Q: What surface does this nanobody cover on its target, a CdiI immunity protein domain-containing protein from Methylocystis?

Target sequence: MRDIRRPEQFDSFCVGFDVALYRDAPRKRKGDFDAFIDGAIAYGLDGWDRRDLTILRDFLTSVLEGPDSAAMMNQLWKMTRPRYAFFSGPDAPADKPAIIQIFTRVLRAIEPKLT

Starting nanobody: QVQLVESGGGLVQPGGSLRLSCAASGSLSDFWGMGWYRQAPGKQRELVAHISSGGSTAYADSVKGRFTISRDNAKNTVYLQMNSLKPEDTAVYYCNEDPSGDNTIIINLDDEYGSWGQGTQVTVSS

Modelled complex:
């Protein structure tokens, strides 16, 4: 039997992030892609306290630094039933899947909020 | 409001070729790329090919070497040249704008009618 250890904070972030991507993509076609992604991440983290941010940070770190991180992160993302998926772009490094880059970006957004 | 119209589908024998067109009603944004997607009955919609506003391309592994995406900015049209067609390529093909950056493309998996056009049917059968 496989032990499922993902915290509710992961699901809550992913749902909010996906909502922001879905709501804003048609309305934000103009503009910087990085700003669009960072805005959606900020929406998913809006109003979070330090306890919840710490739980999410620690969980994401454990998955990203663990074995099979890309496959595991893709599985975790899919479990939240998102409307969007991430595909490696034309300039992506062959060995750095998009899902890893996105959730690394989420970690970078959390860090200043905890320090 | 940019509207997208797919055309060029049809019935073709295995090994044949088709060229799909995706005509846009207005100028494409520098922010967004364009993607061709396909959906076979009972399957999830999948990205087939992507072209950025700058012309860089990406392909699903299943079509690399056989399909070519291109764009004509003067006509606001994106094409999908499909060669060496196989029965497994049978699907409704859709185009849509994709948010994209240098490293990441965001792919819309949503089946809701407001996000997608009617598509164009490609059938590969002997």
């Amino acid at each position: 039997m496989r032990d499922i250890r993902r915290p509710e904070q992961f699901d809550s972030f992913c749902v909010g992030f996906d909502v922001a991507l879905y709501r804003d993509a048609p309305r934000k076609r103009k503009g910087d892609f990085d700003a669009f992604i960072d805005g959606a991440i900020a929406y998913g983290l809006d109003g979070w306290d330090r306890r919840d941010l710490t739980i999410l940070r620690d969980f994401l770190t454990s998955v990203l630094e663990g074995p099979d991180s890309a496959a595991m992160m893709n599985q975790l993302w899919k479990m939240t039933r998102p409307r969007y998926a991430f595909f490696s772009g034309p300039d992506a490094p062959a060995d750095k899947p998009a899902i890893i880059q996105i959730f690394t970006r989420v970690l970078r957004a959390i860090e200043p909020k905890l320090t | 409001q940019v509207q997208l119209v797919e055309s060029g589908g049809g019935l073709v024998q295995p090994g044949g070729s088709l060229r799909l067109s995706c005509a846009a009603s207005g100028s494409l944004s520098d922010f967004w790329g364009m993607g061709w997607y396909r959906q076979a009955p009972g399957k999830q919609r999948e990205l087939v090919a992507h072209i950025s506003s700058g012309g860089s391309t990406a392909y699903a592994d299943s079509v690399k070497g056989r399909f070519t995406i291109s764009r004509d900015n003067a006509k606001n049209t994106v094409y999908l040249q499909m060669n060496s067609l196989k029965p497994e390529d049978t699907a409704v093909y859709y185009c849509n704008e994709d948010p994209s950056g240098d490293n990441t493309i965001i792919i819309n998996l949503d089946d809701e009618y407001g996000s997608w056009g009617q598509g164009t049917q490609v059938t590969v059968s002997s």

A: The binder's CDR3 runs along a target loop from R83 to D91, pairing backbone to backbone, and reaches a hydrophobic patch around target F33, F36 and F86. CDR1 lies near target K28 and R29, and CDR2 near target P90. All structures and binding effects here are computed, not measured. Numbering is sequential along each chain, with no antibody scheme.

Q: What do the binder replacements F31→M and P99→A do? F31 in CDR1 rests against target R29, and P99 in CDR3 against target F36.

A: Together they are predicted to impair binding. M31 only grazes target R29, and A99 shifts to target F33. Less contact in CDR1 or a looser CDR3 could be responsible. The starting nanobody remains the parent sequence.

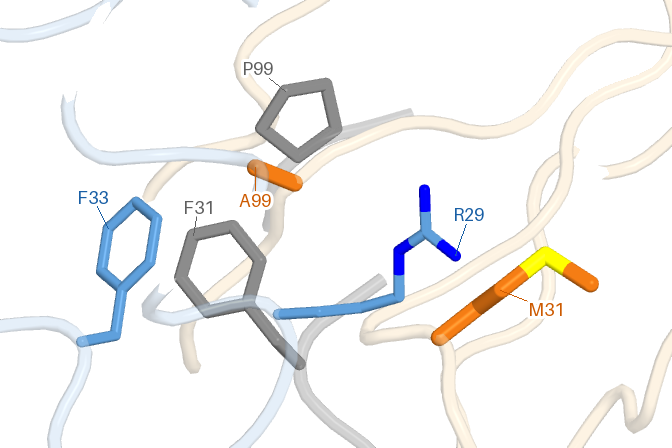
F31→M and P99→A near target R29 and F33, with the old binder overlaid on the new pose, old side chains gray, new ones orange and target residues blue. These views use one predicted model apiece and draw its polar contacts as dashes; the discussion ignores those that don't recur across predictions.

Q: How about L109→A with S115→R, both in CDR3? L109 hydrogen-bonds to the backbone of target R83 and lies against R83, Y84 and A85. S115 has no lasting contact.

A: This design is computed to be highly unfavorable and is dropped. It has no reliable pose, so its contacts are unknown. Alanine may be too small to secure this end of the paired stretch, but the added arginine could also matter.

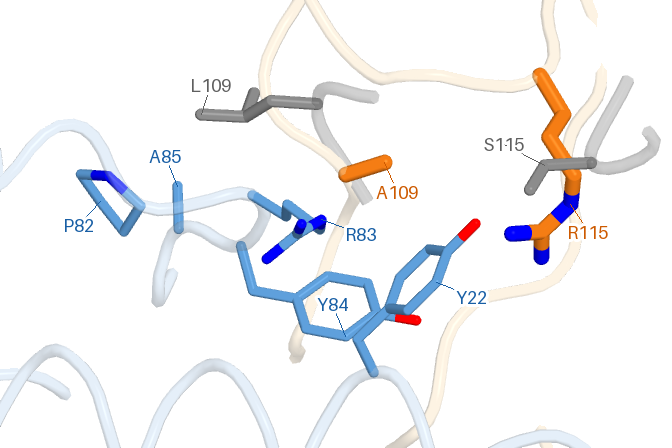
L109→A and S115→R, shown with target Y22, P82, R83, Y84 and A85.

Q: And L109→V, at that same contact, with E97→R? The binder's E97 forms a salt bridge with target R29.

A: The pair is expected to reduce affinity sharply, so the parent sequence stays. Again no dependable pose emerges. Reversing the charge beside a target arginine plausibly turns attraction into repulsion, though the smaller valine may contribute.

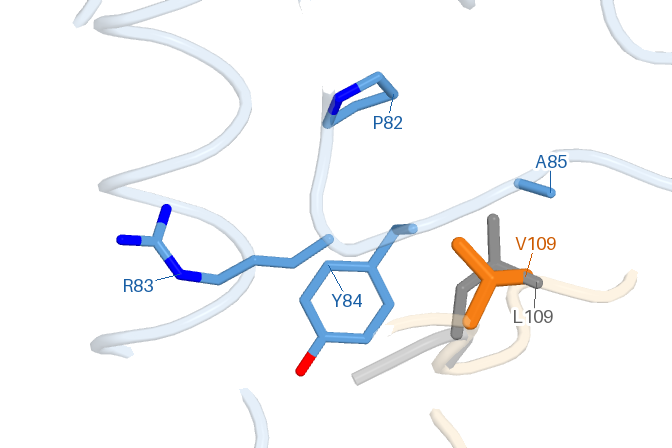
L109→V beside target P82, R83, Y84 and A85.

Q: What about W32→Y, S56→K and G101→N? W32 touches target K28, R29 and F36, S56 in CDR2 meets target P90, and G101 only brushes target F33.

A: These replacements are predicted to improve binding, and all three enter the parent sequence. Y32 gives up target F36 but hydrogen-bonds to the backbone of target K28. K56 adds a salt bridge to target D91, and N101 settles against target F33. A positive charge beside that aspartate is chemically sensible, but any of the three could supply the gain.

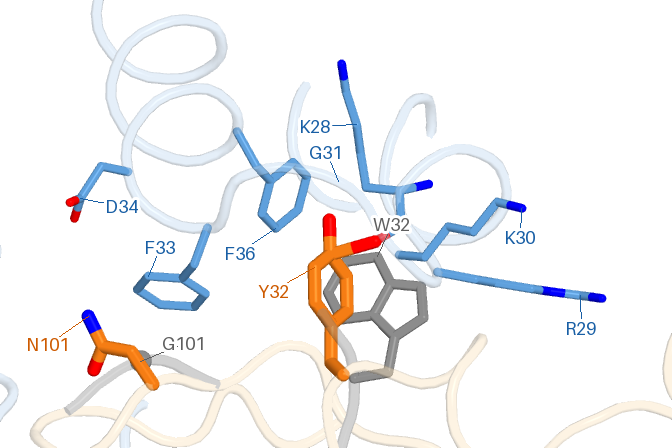
W32→Y and G101→N near target K28, R29, K30, F33, D34 and F36.

Q: What happens with D102→E and I105→N in CDR3? D102 pairs with the backbone of target D91, despite their like charges. I105 pairs with the backbone of target F87 and lies against F87 and G89.

A: This combination is computed to be strongly unfavorable, leaves the pose uncertain and is set aside. Asparagine probably suits the aromatic neighbor poorly, while glutamate keeps the nearby negative charge and adds length.

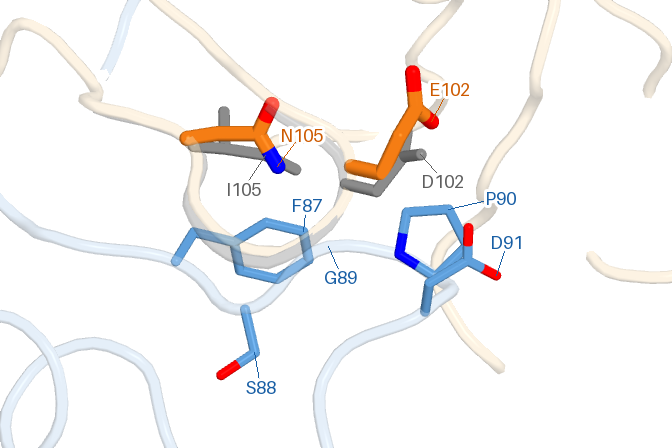
I105→N and D102→E along target F87, S88, G89, P90 and D91.

Q: How does T104→I with G114→D fare? T104 sits among target F33, A98 and I102, while G114 makes no stable contact.

A: The design is expected to enhance affinity, and both replacements are carried forward. I104 touches the same target residues, and D114 stays off the target. Exchanging a hydroxyl for more hydrocarbon in a nonpolar pocket is the likelier explanation, although an indirect effect of D114 is possible.

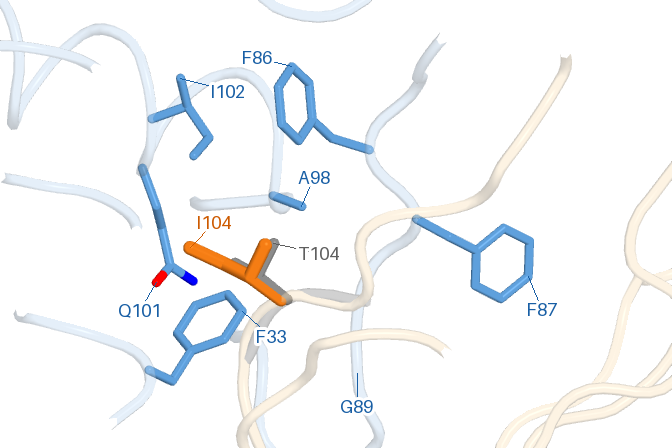
T104→I among target F33, F86, A98, Q101 and I102.

Q: What of I106→W and D110→W? I106 contacts target F33, F36, I37, Y84 and F86, and D110 has a salt bridge to target R83.

A: They are predicted to impair binding severely, and neither is kept. W106 reaches target L21 and A25 but leaves I37. W110 hydrogen-bonds to the backbone of target P82 and still touches R83, without the salt bridge. Crowding of the hydrophobic patch or loss of the charge pair may outweigh the added contacts.

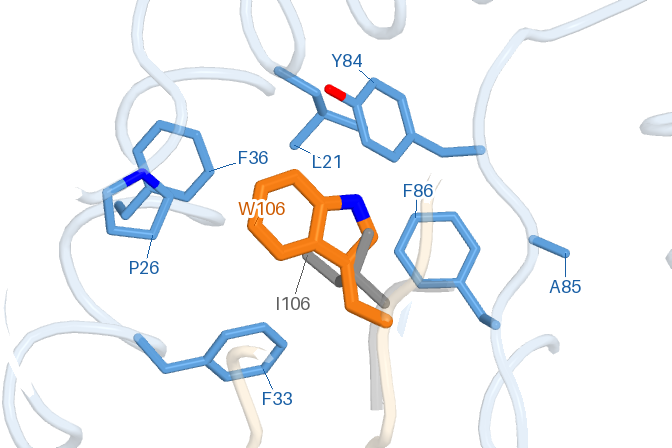
I106→W among target L21, P26, F33, F36, Y84 and F86.

Q: In CDR1, what do S29→F and F31→I do? The binder's S29 skims target R29, and F31 now lies against target K28 and K30.

A: The pair is computed to be unfavorable, leaving the parent sequence unchanged. F29 finds no steady partner, I31 moves to target R29, and binder Y32 loses a hydrogen bond to the backbone of target A25. The new aromatic ring may simply be left exposed while CDR1 shifts.

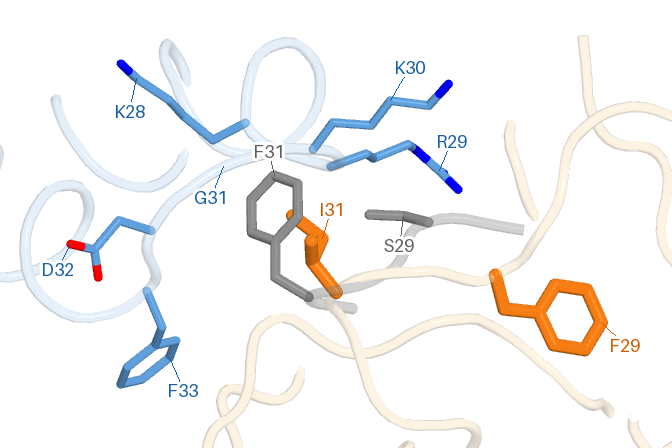
F31→I and S29→F beside the target stretch from K28 to F33.

Q: And F31→V with I105→M? F31 starts from target K28 and K30, and I105 from target F87 and G89.

A: A large loss is the outcome: the design is expected to reduce affinity and is discarded. V31 touches target R29, K30, G31 and F33, and M105 keeps the isoleucine's contacts, although binder L47 loses target F87. The contacts do not readily explain so large a drop. Flexible methionine may support the paired backbone less well than branched isoleucine.

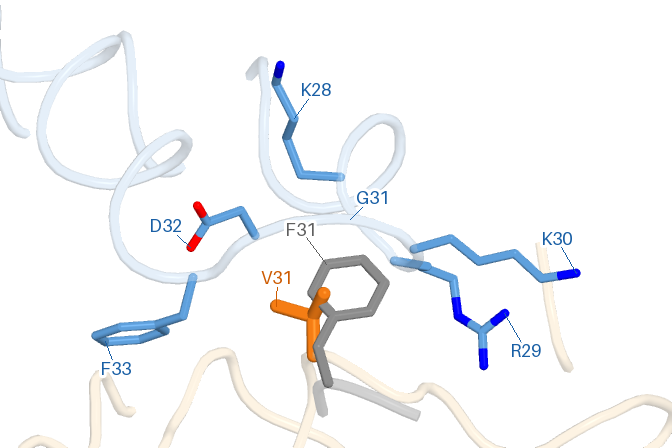
F31→V beside the target stretch from K28 to F33.

Q: What follows from N103→Q and D110→L? N103 hydrogen-bonds to the backbone of target G89 and to target Q101, and D110 pairs its charge with target R83.

A: These are predicted to impair binding greatly and are not retained. Q103 keeps those hydrogen bonds and adds one to the backbone of target D91. L110 touches target R83 but cannot balance its charge, and binder I107 loses its packing on target A85. The missing salt bridge is a reasonable suspect, though it is not isolated.

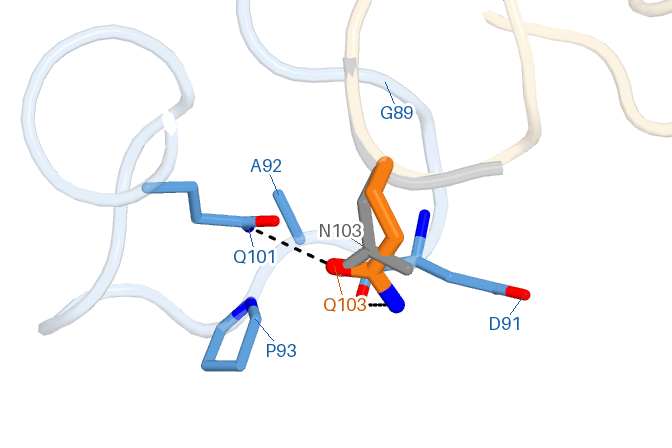
N103→Q near target G89, D91, A92, P93 and Q101.

Q: How about N101→D with D110→G? The binder's N101 leans on target F33, and D110 has its salt bridge to target R83.

A: This design is computed to be unfavorable, so the parent sequence stands. D101 still meets target F33 but puts a negative charge near target D34. G110 hardly reaches target R83, which pairs with binder E112 instead. That substitute may soften the loss of D110, while repulsion at position 101 may add a cost.

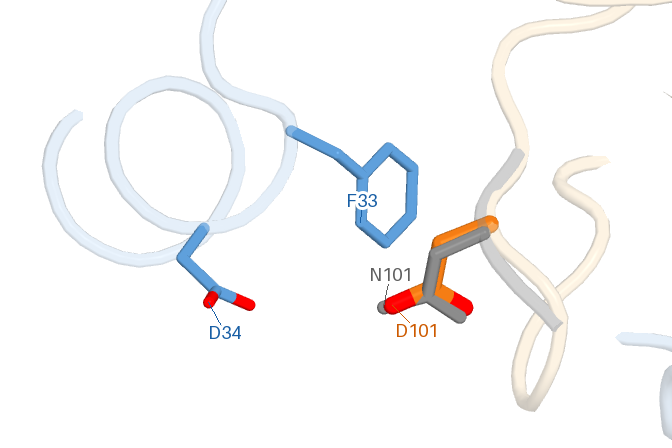
N101→D next to target F33 and D34.

Q: What do Y32→L and N103→K change? Y32 hydrogen-bonds to the backbones of target A25 and K28, and N103 to target G89 and Q101.

A: Affinity is expected to stay about the same, and neither is adopted. L32 gives up its hydrogen bonds and rests on target P26. K103 keeps the backbone bond to target G89 and lies along D91, A92 and Q101. The lost bonds seem dispensable, unless the two replacements offset each other.

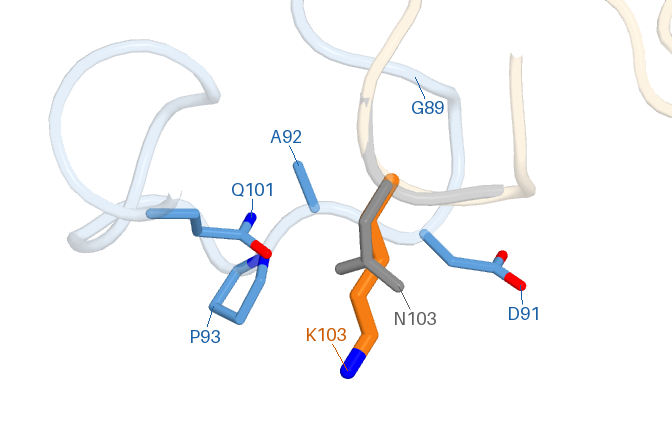
N103→K near target G89, D91, A92, P93 and Q101.

Q: And S100→G with I107→P? S100 grazes target F33, while I107 rests on target A85 and hydrogen-bonds to its backbone.

A: Together they are predicted to improve binding, and both join the parent sequence. G100 still only brushes target F33. P107 keeps the backbone bond, necessarily through its carbonyl, and contacts target F87 as well as A85. Proline may hold the loop in its bound shape, or glycine may ease a turn. The gain comes despite binder N103 losing its hydrogen bond to target Q101.

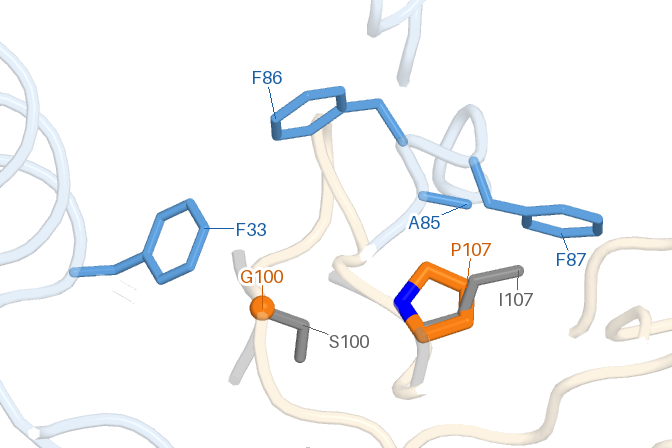
I107→P and S100→G near target F33, A85, F86 and F87.

Q: What about F31→L and N101→S? F31 by now has only a glancing contact with target K30, and N101 lies against target F33.

A: The result is computed to be roughly neutral, so neither is carried forward. L31 skims target R29, and S101 keeps the contact with target F33. Position 31 seems to contribute little in this parent sequence, and a smaller uncharged residue appears adequate at 101.

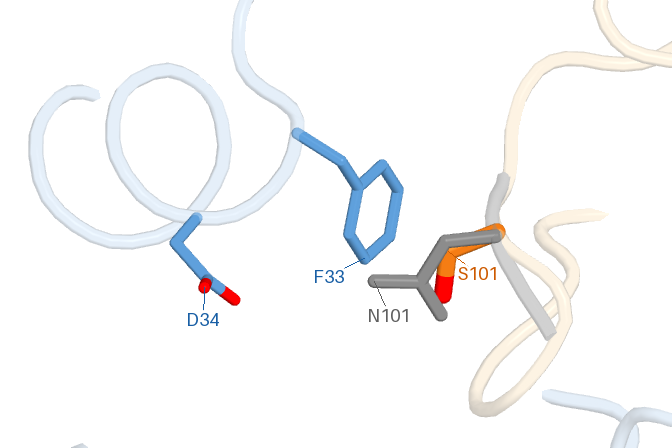
N101→S next to target F33 and D34.

Q: How do N108→M and L109→V fare? N108 touches target Y84. L109 lies against target Y84 and A85 and pairs with the backbone of R83.

A: Binding is predicted to be essentially unchanged, and the parent sequence is retained. M108 extends to target Y22 and R83, while V109 preserves the leucine's contacts. Valine's acceptance here points toward E97→R as the earlier problem, although the parent sequence differs and M108 could be compensating.

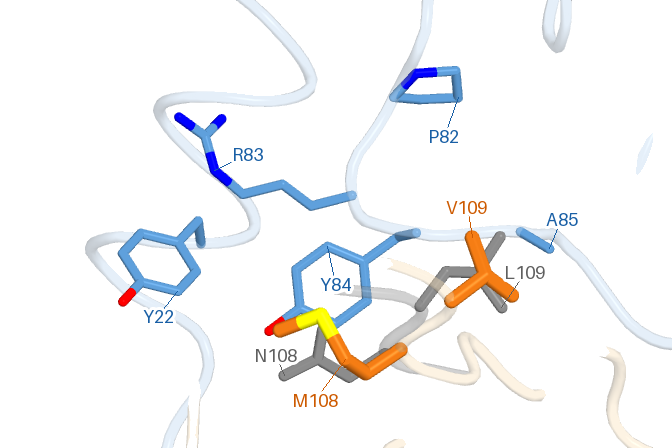
L109→V and N108→M beside target Y22, P82, R83, Y84 and A85.

Q: Which design comes out best overall?

A: The one carrying W32→Y, S56→K, S100→G, G101→N, T104→I, I107→P and G114→D. It is predicted to improve binding greatly over the start, with a confidently modelled interface.

Final nanobody: QVQLVESGGGLVQPGGSLRLSCAASGSLSDFYGMGWYRQAPGKQRELVAHISSGGKTAYADSVKGRFTISRDNAKNTVYLQMNSLKPEDTAVYYCNEDPGNDNIIIPNLDDEYDSWGQGTQVTVSS

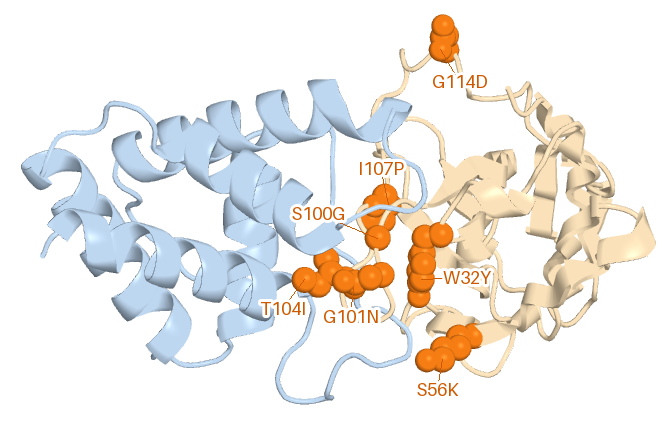
The whole final complex, with the target pale blue, the binder pale orange and side chains that differ from the start as orange spheres.

Q: What does this target want from a binder?

A: The predictions favor a CDR3 whose positions 102, 103, 105, 107 and 109 pair with the backbone of target D91, G89, F87, A85 and R83. Along it they favor isoleucine at 104 and 106 for the patch around target F33, isoleucine at 105 and proline at 107 against target F87, and leucine or valine at 109. Complementary charges flank this core, with binder K56 facing target D91 and binder D110 facing target R83. Binder positions 32, 103 and 108 appear more permissive, and 101 accepts asparagine or serine.

Since every design combines replacements, the cautions are inferences. The predictions argue against removing D110, putting arginine at 97 or aspartate at 101, placing tryptophan at 106, replacing I105 with asparagine or methionine, and shrinking L109 to alanine.